The binder covers a face of the periplasmic component of the mercuric transport protein from Alphaproteobacteria, where a helix lies alongside a strand and its neighboring loops. The binder is a nanobody, and both chains are numbered sequentially as shown, not by an antibody scheme.

Target: MKSLLYATVSAIYLLAPGAVFAAEKTVRIEVTGLFCASCPYIAAKAITSVKSAKITDGFYDADRELAQFVVQFDDEVTTVQAIVQSPVEYGYPTTIVEQPPEKS

Starting nanobody: QVQLQESGGGLVQAGDSLRLSCAASGRISSINYMGWFRQAPGKEREFVAASGGGTYLADSVKGRFTISRNNAKNTVYLQMNSLKPEDTAVYYCVALTMSPIGSTSVQRIRAYWGQGTQVTVSS

Predicted structure:
């Protein structure tokens, strides 16, 4: 009896777009060369323009002219390399920081 | 935490104008950047315009759209002139906040998204 209800709910979920196997991934990146007041916004715009990418957290350190962004993305849609490259295309060097704590 | 509420969307004809508004509430003193993205059915999300440390416009809307901000109302506006059917999309407001953490030079960055407002441009 109860197993039929679970199967029905699961089937409905599986019909939804964005199959669960495209697990959301997270990467922390460091962006440097942010010497101007608008620079962190330009970097954020570049990152947010990458398919599926969303900034969920980060910081900006004006004295060191750098920012770090925590970026959530769908690894079936984009790659960490595309995310890292997005601020580089505006002249802001970008590297991957050590992986943040896993959520799964 | 910041809540964003878009308004001003609707159905218009090609060549018409429309003004979108995005009002921020909550911890609004830290908002440094507000802007707009849009997503048409079956297409990827696309940058439109932003205000914060400057004004930025996507190439596809330059000369037709302008962005302005009223800090007293914590509201950003997107003036959309000479609308075309390809401007049809859900328009999302985004706010980027920066607030101090622990030192005078380091600020936490957070991003907030509105629920979107539909713009439909008929030919």
């Amino acid at each position: 009896m109860k197993s039929l209800l679970y199967a029905t709910v699961s089937a409905i979920y599986l019909l939804a777009p964005g199959a669960v196997f495209a697990a959301e991934k997270t990467v922390r990146i460091e962006v440097t060369g942010l010497f101007c007041a608008s620079c962190p916004y330009i970097a954020a715009k570049a990152i947010t323009s990458v398919k599926s990418a969303k900034i969920t957290d980060g910081f900006y350190d004006a004295d060191r002219e750098l920012a770090q962004f925590v970026v959530q993305f769908d690894d079936e849609v984009t790659t960490v390399q595309a995310i890292v490259q997005s601020p580089v295309e505006y002249g802001y060097p970008t590297t991957i920081v050590e992986q943040p704590p896993e959520k799964s | 935490q910041v809540q964003l509420q878009e308004s001003g969307g609707g159905l218009v004809q090609a060549g018409d104008s429309l003004r979108l508004s995005c009002a921020a509430s909550g911890r609004i003193s830290s908002i440094n950047y507000m802007g707009w993205f849009r997503q048409a059915p079956g297409k990827e999300r696309e940058f439109v315009a932003a205000s914060g440390g400057g004004t930025y416009l996507a190439d596809s809307v330059k000369g037709r759209f302008t962005i302005s901000r009223n800090n007293a109302k914590n509201t950003v506006y997107l003036q959309m002139n000479s609308l075309k059917p390809e401007d049809t999309a859900v328009y999302y407001c985004v706010a980027l906040t920066m607030s101090p953490i622990g030192s005078t030079s380091v600020q936490r960055i957070r991003a907030y998204w509105g629920q979107g407002t539909q713009v439909t441009v008929s030919s």

Every structure here is a prediction, and every verdict on binding is computed from its interface rather than measured.

What does G54→N/L96→F/V106→I/Q107→Y, one mutation in CDR2 and three in CDR3, do to the starting nanobody? The design is a better predicted binder and becomes the current lead. F96 keeps leucine's contact with target Y41 and also reaches target A44. I106 rests on target F59 and D61 as valine did, Y107 keeps the backbone hydrogen bond to target Y60, and N54 makes no lasting contact. Fuller packing against the helix may help, but no single mutation can be credited.

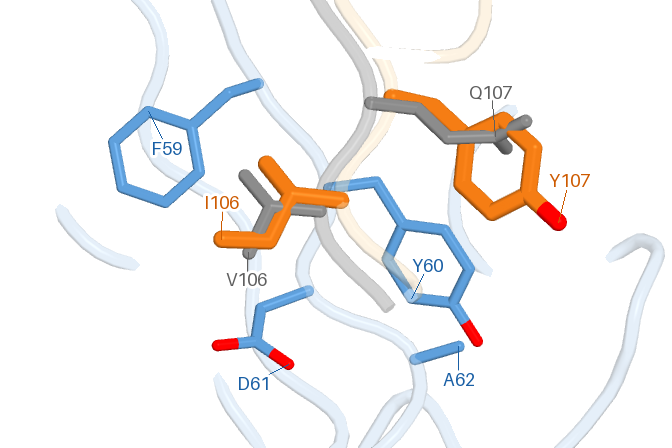
V106→I and Q107→Y near target F59, Y60, D61 and A62, with old side chains gray, new ones orange and target residues blue. Here and below, any dashes link polar atoms that lie close in one sampled model; the description keeps to bonds found in a majority of the models.

How does the lead respond to I109→E in CDR3? Computed binding goes down sharply, and no reliable pose emerges. Isoleucine lies against target G58, F59, Y60 and F69 while its backbone hydrogen-bonds to G58. Glutamate would put a charge into this largely nonpolar patch, probably at a high cost in lost water contacts.

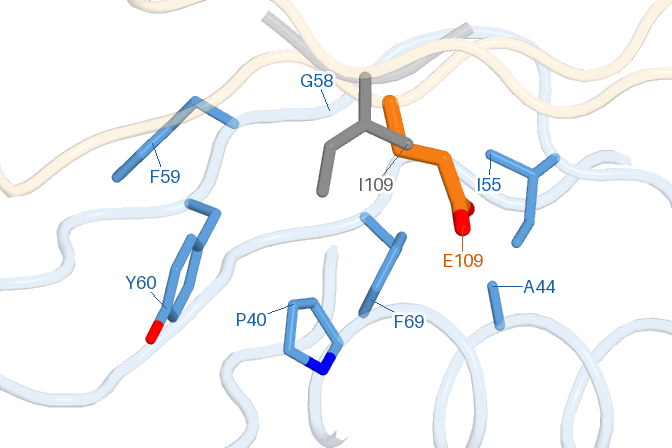
I109→E laid onto the lead's pose, near target G58, F59, Y60 and F69.

What follows from N32→L/M98→R/R108→T/I109→M, spanning CDR1 and CDR3? The combination is predicted to be severely damaging, and the nanobody cannot be placed with confidence. In the lead, N32 hydrogen-bonds to target Y41, M98 touches target P40, Y41 and Y60, R108 pairs with target D57, and I109 occupies the nonpolar patch. With all four altered, the loss cannot be assigned to any one.

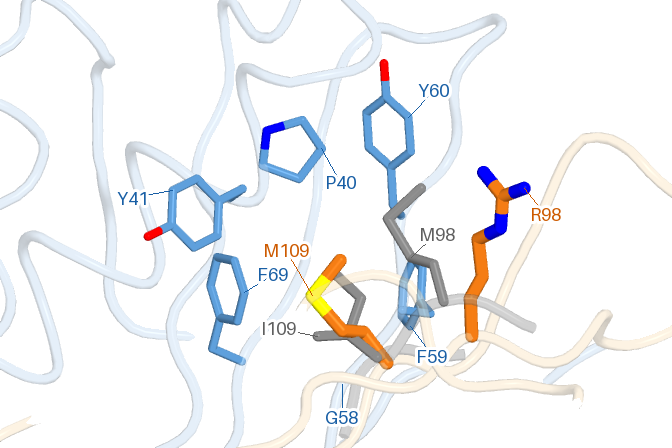
I109→M and M98→R, with target P40, Y41, F59, Y60 and F69.

What about I106→D in CDR3? This design ranks far lower, again without a trustworthy pose. Isoleucine sits on target F59 and D61. Aspartate offers less nonpolar surface and would bring a negative charge next to D61, so repulsion is a plausible cause.

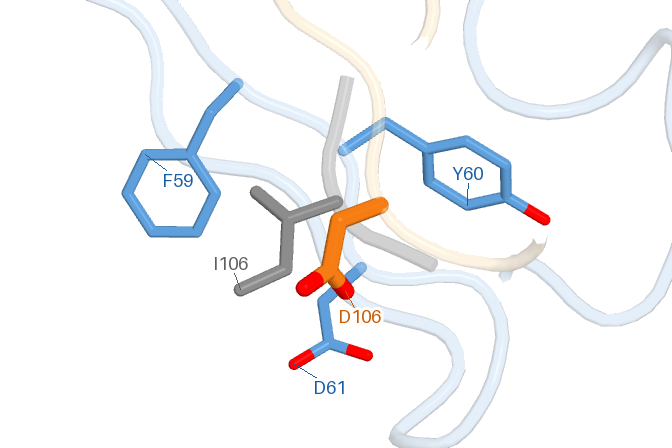
I106→D beside target F59, Y60 and D61.

What happens with Y107→V, one step along the loop? It is predicted to be tolerated, ranking about level with the lead, which stays in place. Valine preserves the backbone hydrogen bond to target Y60 and leans on that residue, while binder M98 loses its own contact with it. A main-chain bond needs no particular side chain, which may explain why the ring is dispensable here.

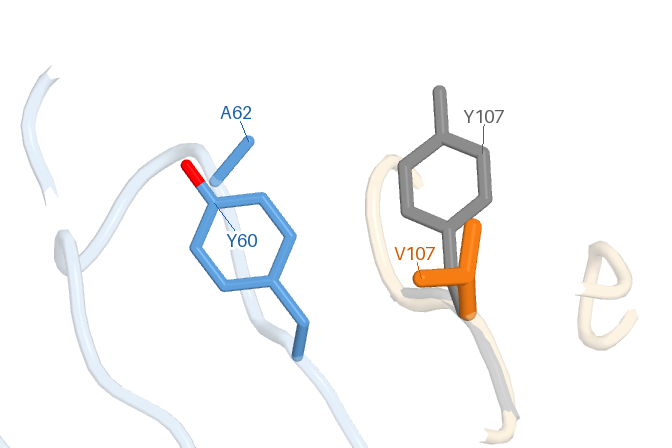
Y107→V near target Y60 and A62.

How does G53→S in CDR2 fare? Computed binding goes up substantially, and this design becomes the current lead. Glycine had no stable contact, and serine only grazes target S38. Around it, however, binder Y33 and N54 both gain hydrogen bonds to S38, and binder F96 gains contact with target P40. Serine is less flexible than glycine and may steady the loop, helping its neighbors engage.

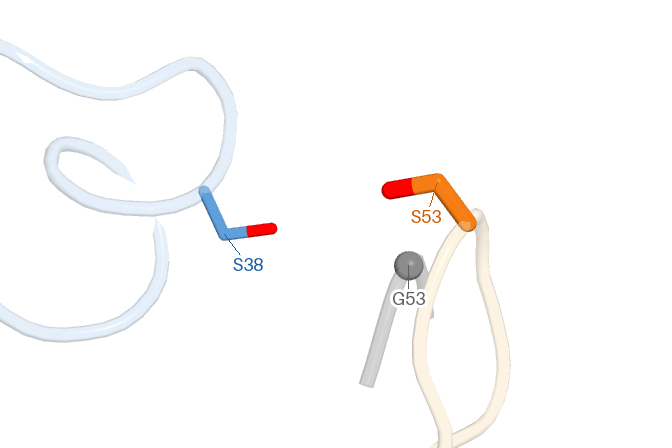
G53→S beside target S38.

What comes of Y56→F/F96→A/S99→T/Y107→F, across CDR2 and CDR3? The result is a much poorer predicted binder. Position 56 leaves target Y41 and just brushes target K45, while A96 keeps Y41 but no longer reaches target P40 or A44. F107 retains the backbone bond to target Y60 without the packing, and position 99 stays out of contact. Binder Y33 also loses its bond to target S38. A looser hold on the helix is a likely explanation, though the mutations are not separated.

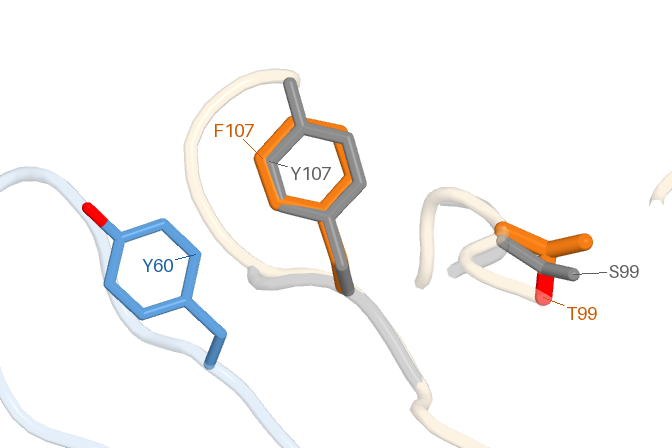
Y107→F and S99→T, with target Y60.

What does F96→S in CDR3 do alone? It is computed to be strongly unfavorable. Of the ring's three target partners, P40, Y41 and A44, serine keeps only Y41. Farther off, binder W113 loses target T48 and K54, and binder I109 loses its packing on target G58. The ring therefore seems to help seat the surrounding interface as well as cover the helix.

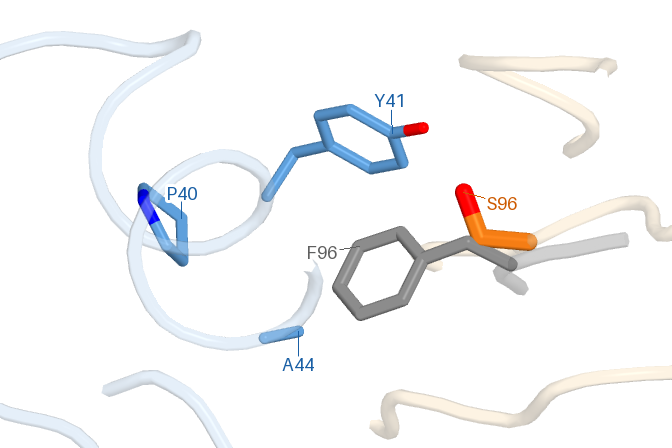
F96→S facing target P40, Y41 and A44.

Where does R110→Y in CDR3 leave the design? Predicted binding is essentially unchanged, and the lead keeps its arginine. The salt bridge to target D57 disappears, and tyrosine settles against target T56 instead, while binder Y56 picks up target I42. New packing may offset the lost charge pair, which is evidently replaceable in the model.

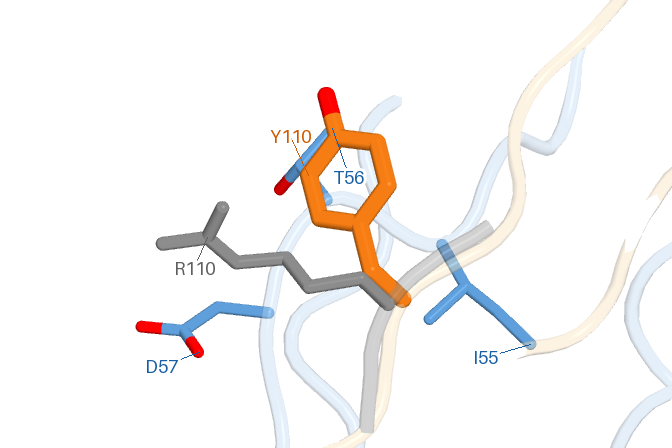
R110→Y near target I55, T56 and D57.

What is the effect of Y33→L/S53→A/Y56→F/I106→T, spread over all three CDRs? The design ranks far below the lead. L33 cannot hydrogen-bond to target S38 and hardly reaches target Y41. A53 has no steady contact, and binder N54 loses S38 too. F56 gives up Y41, while T106 trades packing on target F59 and D61 for glancing contact with Y60 and D61. Dismantling the bonds around S38 probably contributes, but several losses coincide.

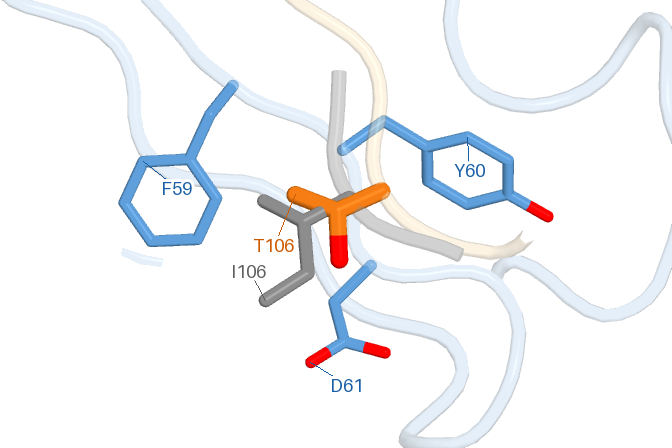
I106→T beside target F59, Y60 and D61.

How does Y33→R in CDR1 compare? It is predicted to be highly damaging. Arginine still hydrogen-bonds to target S38 and lies against target Y41, so its own contacts do not explain the drop. The losses are nearby, where binder A50, N54 and F96 part from target Y41, S38 and P40, respectively. A flexible, charged side chain may organize this cluster less well than a flat ring.

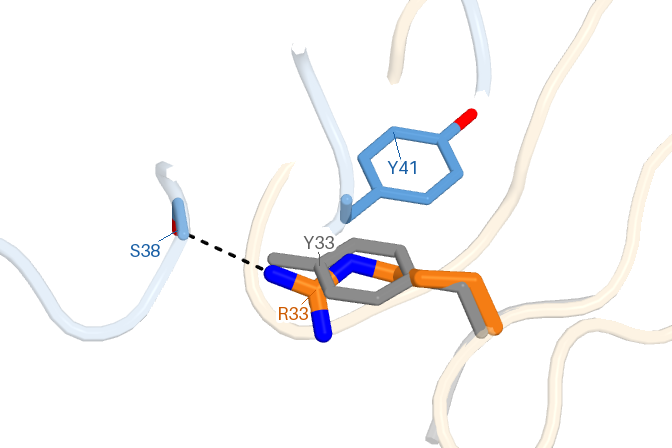
Y33→R with target S38 and Y41.

What results from Y56→K in CDR2? Computed binding falls steeply. Tyrosine rests on target Y41, whereas lysine only skims target K45 and Y90. Binder Y33 loses its bond to target S38, and framework R45 loses its bond to the backbone of target T48. The lost ring contact and the like charge near K45 could both contribute. Phenylalanine also left Y41 in the earlier combinations, so tyrosine's hydroxyl may matter too.

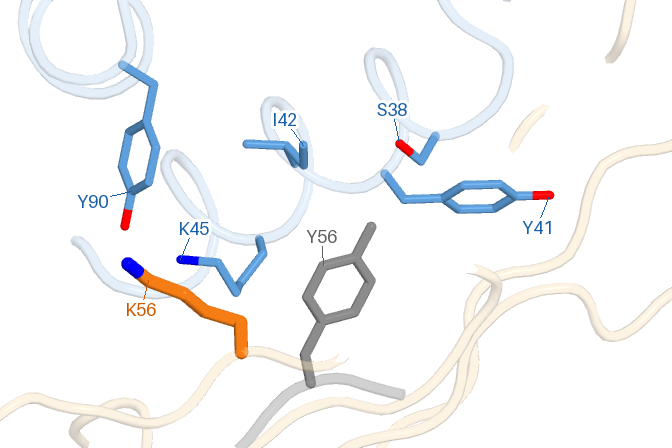
Y56→K among target S38, Y41, I42, K45 and Y90.

What does the CDR3 pair F96→L/Y107→F bring? It yields a far poorer predicted binder. Leucine holds target Y41 and A44 but misses P40, while F107 keeps both the backbone bond and the packing with target Y60. The visible change is small for so large a drop. The earlier single mutations make position 96 the likelier cause, without ruling out 107.

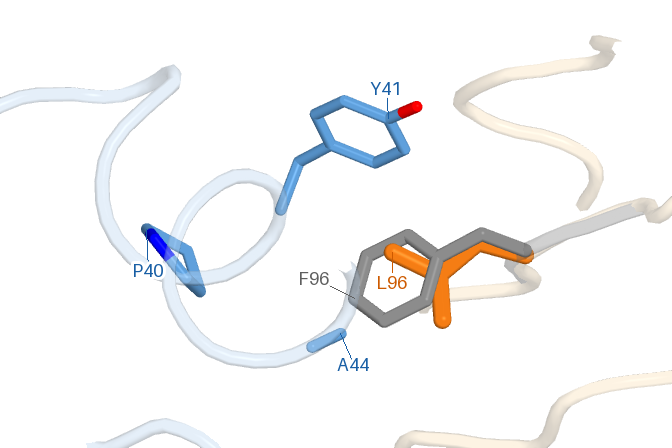
F96→L against target P40, Y41 and A44.

And what of F96→D/R110→Q, also in CDR3? The pair is computed to be unfavorable. Aspartate touches target Y41 but not P40 or A44, and glutamine replaces the salt bridge to target D57 with a faint contact. Loss of the ring is again a plausible cause, although the contacts do not explain why this drop is milder than with serine alone.

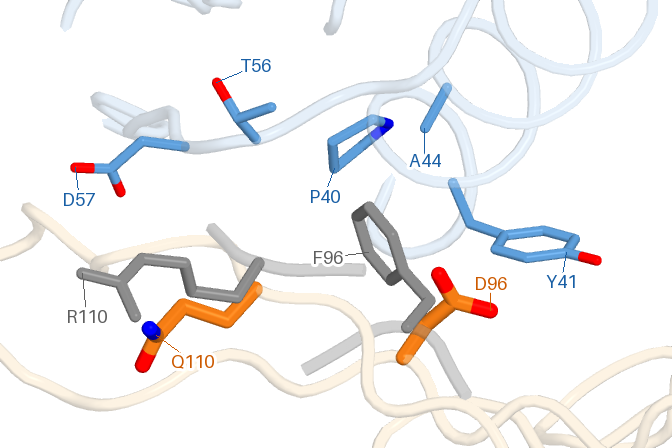
F96→D and R110→Q, with target P40, Y41, A44, T56 and D57.

How does S99→D/A111→L in CDR3 turn out? It is predicted to be advantageous, and the design takes over as the current lead. Alanine scarcely reached target I55, but the longer leucine packs against it, even as binder I106 loses target F59. Position 99 has no steady contact before or after. The added nonpolar packing is the more evident explanation, though an indirect effect of D99 remains possible.

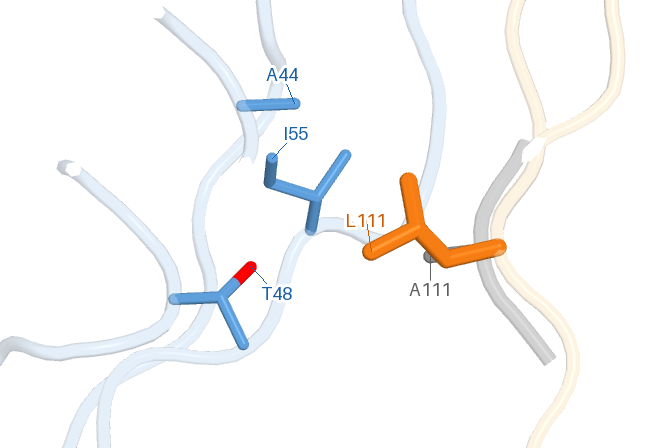
A111→L near target A44, T48 and I55.

What happens with I28→T/Y56→F/F96→A/Y107→F, across the three CDRs? The design ranks much lower. Position 28 stays clear of the target, and F107 keeps the backbone bond to target Y60. F56 shifts from target Y41 to I42, A96 loses target P40 and A44, and binder L111 comes away from target I55. As with the similar combination earlier, weaker packing on the helix probably contributes.

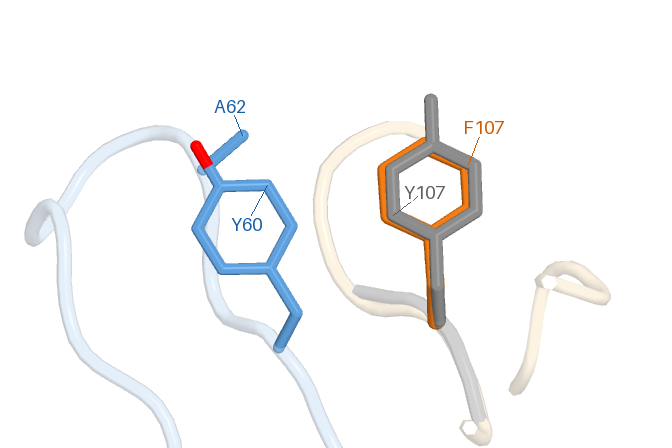
Y107→F near target Y60 and A62.

The best design overall is the lead that gained S99→D/A111→L. It carries G53→S/G54→N/L96→F/S99→D/V106→I/Q107→Y/A111→L, has a confidently modelled interface, and is a far better predicted binder than the start.

Final nanobody: QVQLQESGGGLVQAGDSLRLSCAASGRISSINYMGWFRQAPGKEREFVAASGSNTYLADSVKGRFTISRNNAKNTVYLQMNSLKPEDTAVYYCVAFTMDPIGSTSIYRIRLYWGQGTQVTVSS

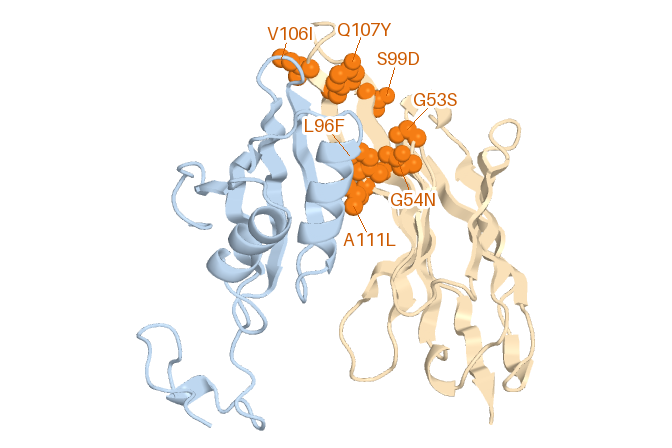
The whole final complex, with the target pale blue, the binder pale orange and side chains that differ from the start as orange spheres.

On the target's helix, the predictions favor phenylalanine at binder position 96 to cover P40, Y41 and A44, and tyrosines at binder 33 and 56 against Y41. They favor small polar residues in CDR2, where S53 and N54 join Y33 in hydrogen-bonding to target S38 in the final model. Framework F37, F47 and W113 add packing on target K45 and T48, though they were never varied.

Along the target's strand, the predictions favor backbone pairing of binder 107 and 109 with Y60 and G58, isoleucine at binder 106 and 109, and probably leucine at 111 to reach target I55. There is latitude at binder 107, which accepts valine, and at 110, which accepts tyrosine. The changes they disfavor are acidic residues at binder 106 or 109, basic residues in place of the tyrosines at 33 or 56, and a smaller side chain at 96.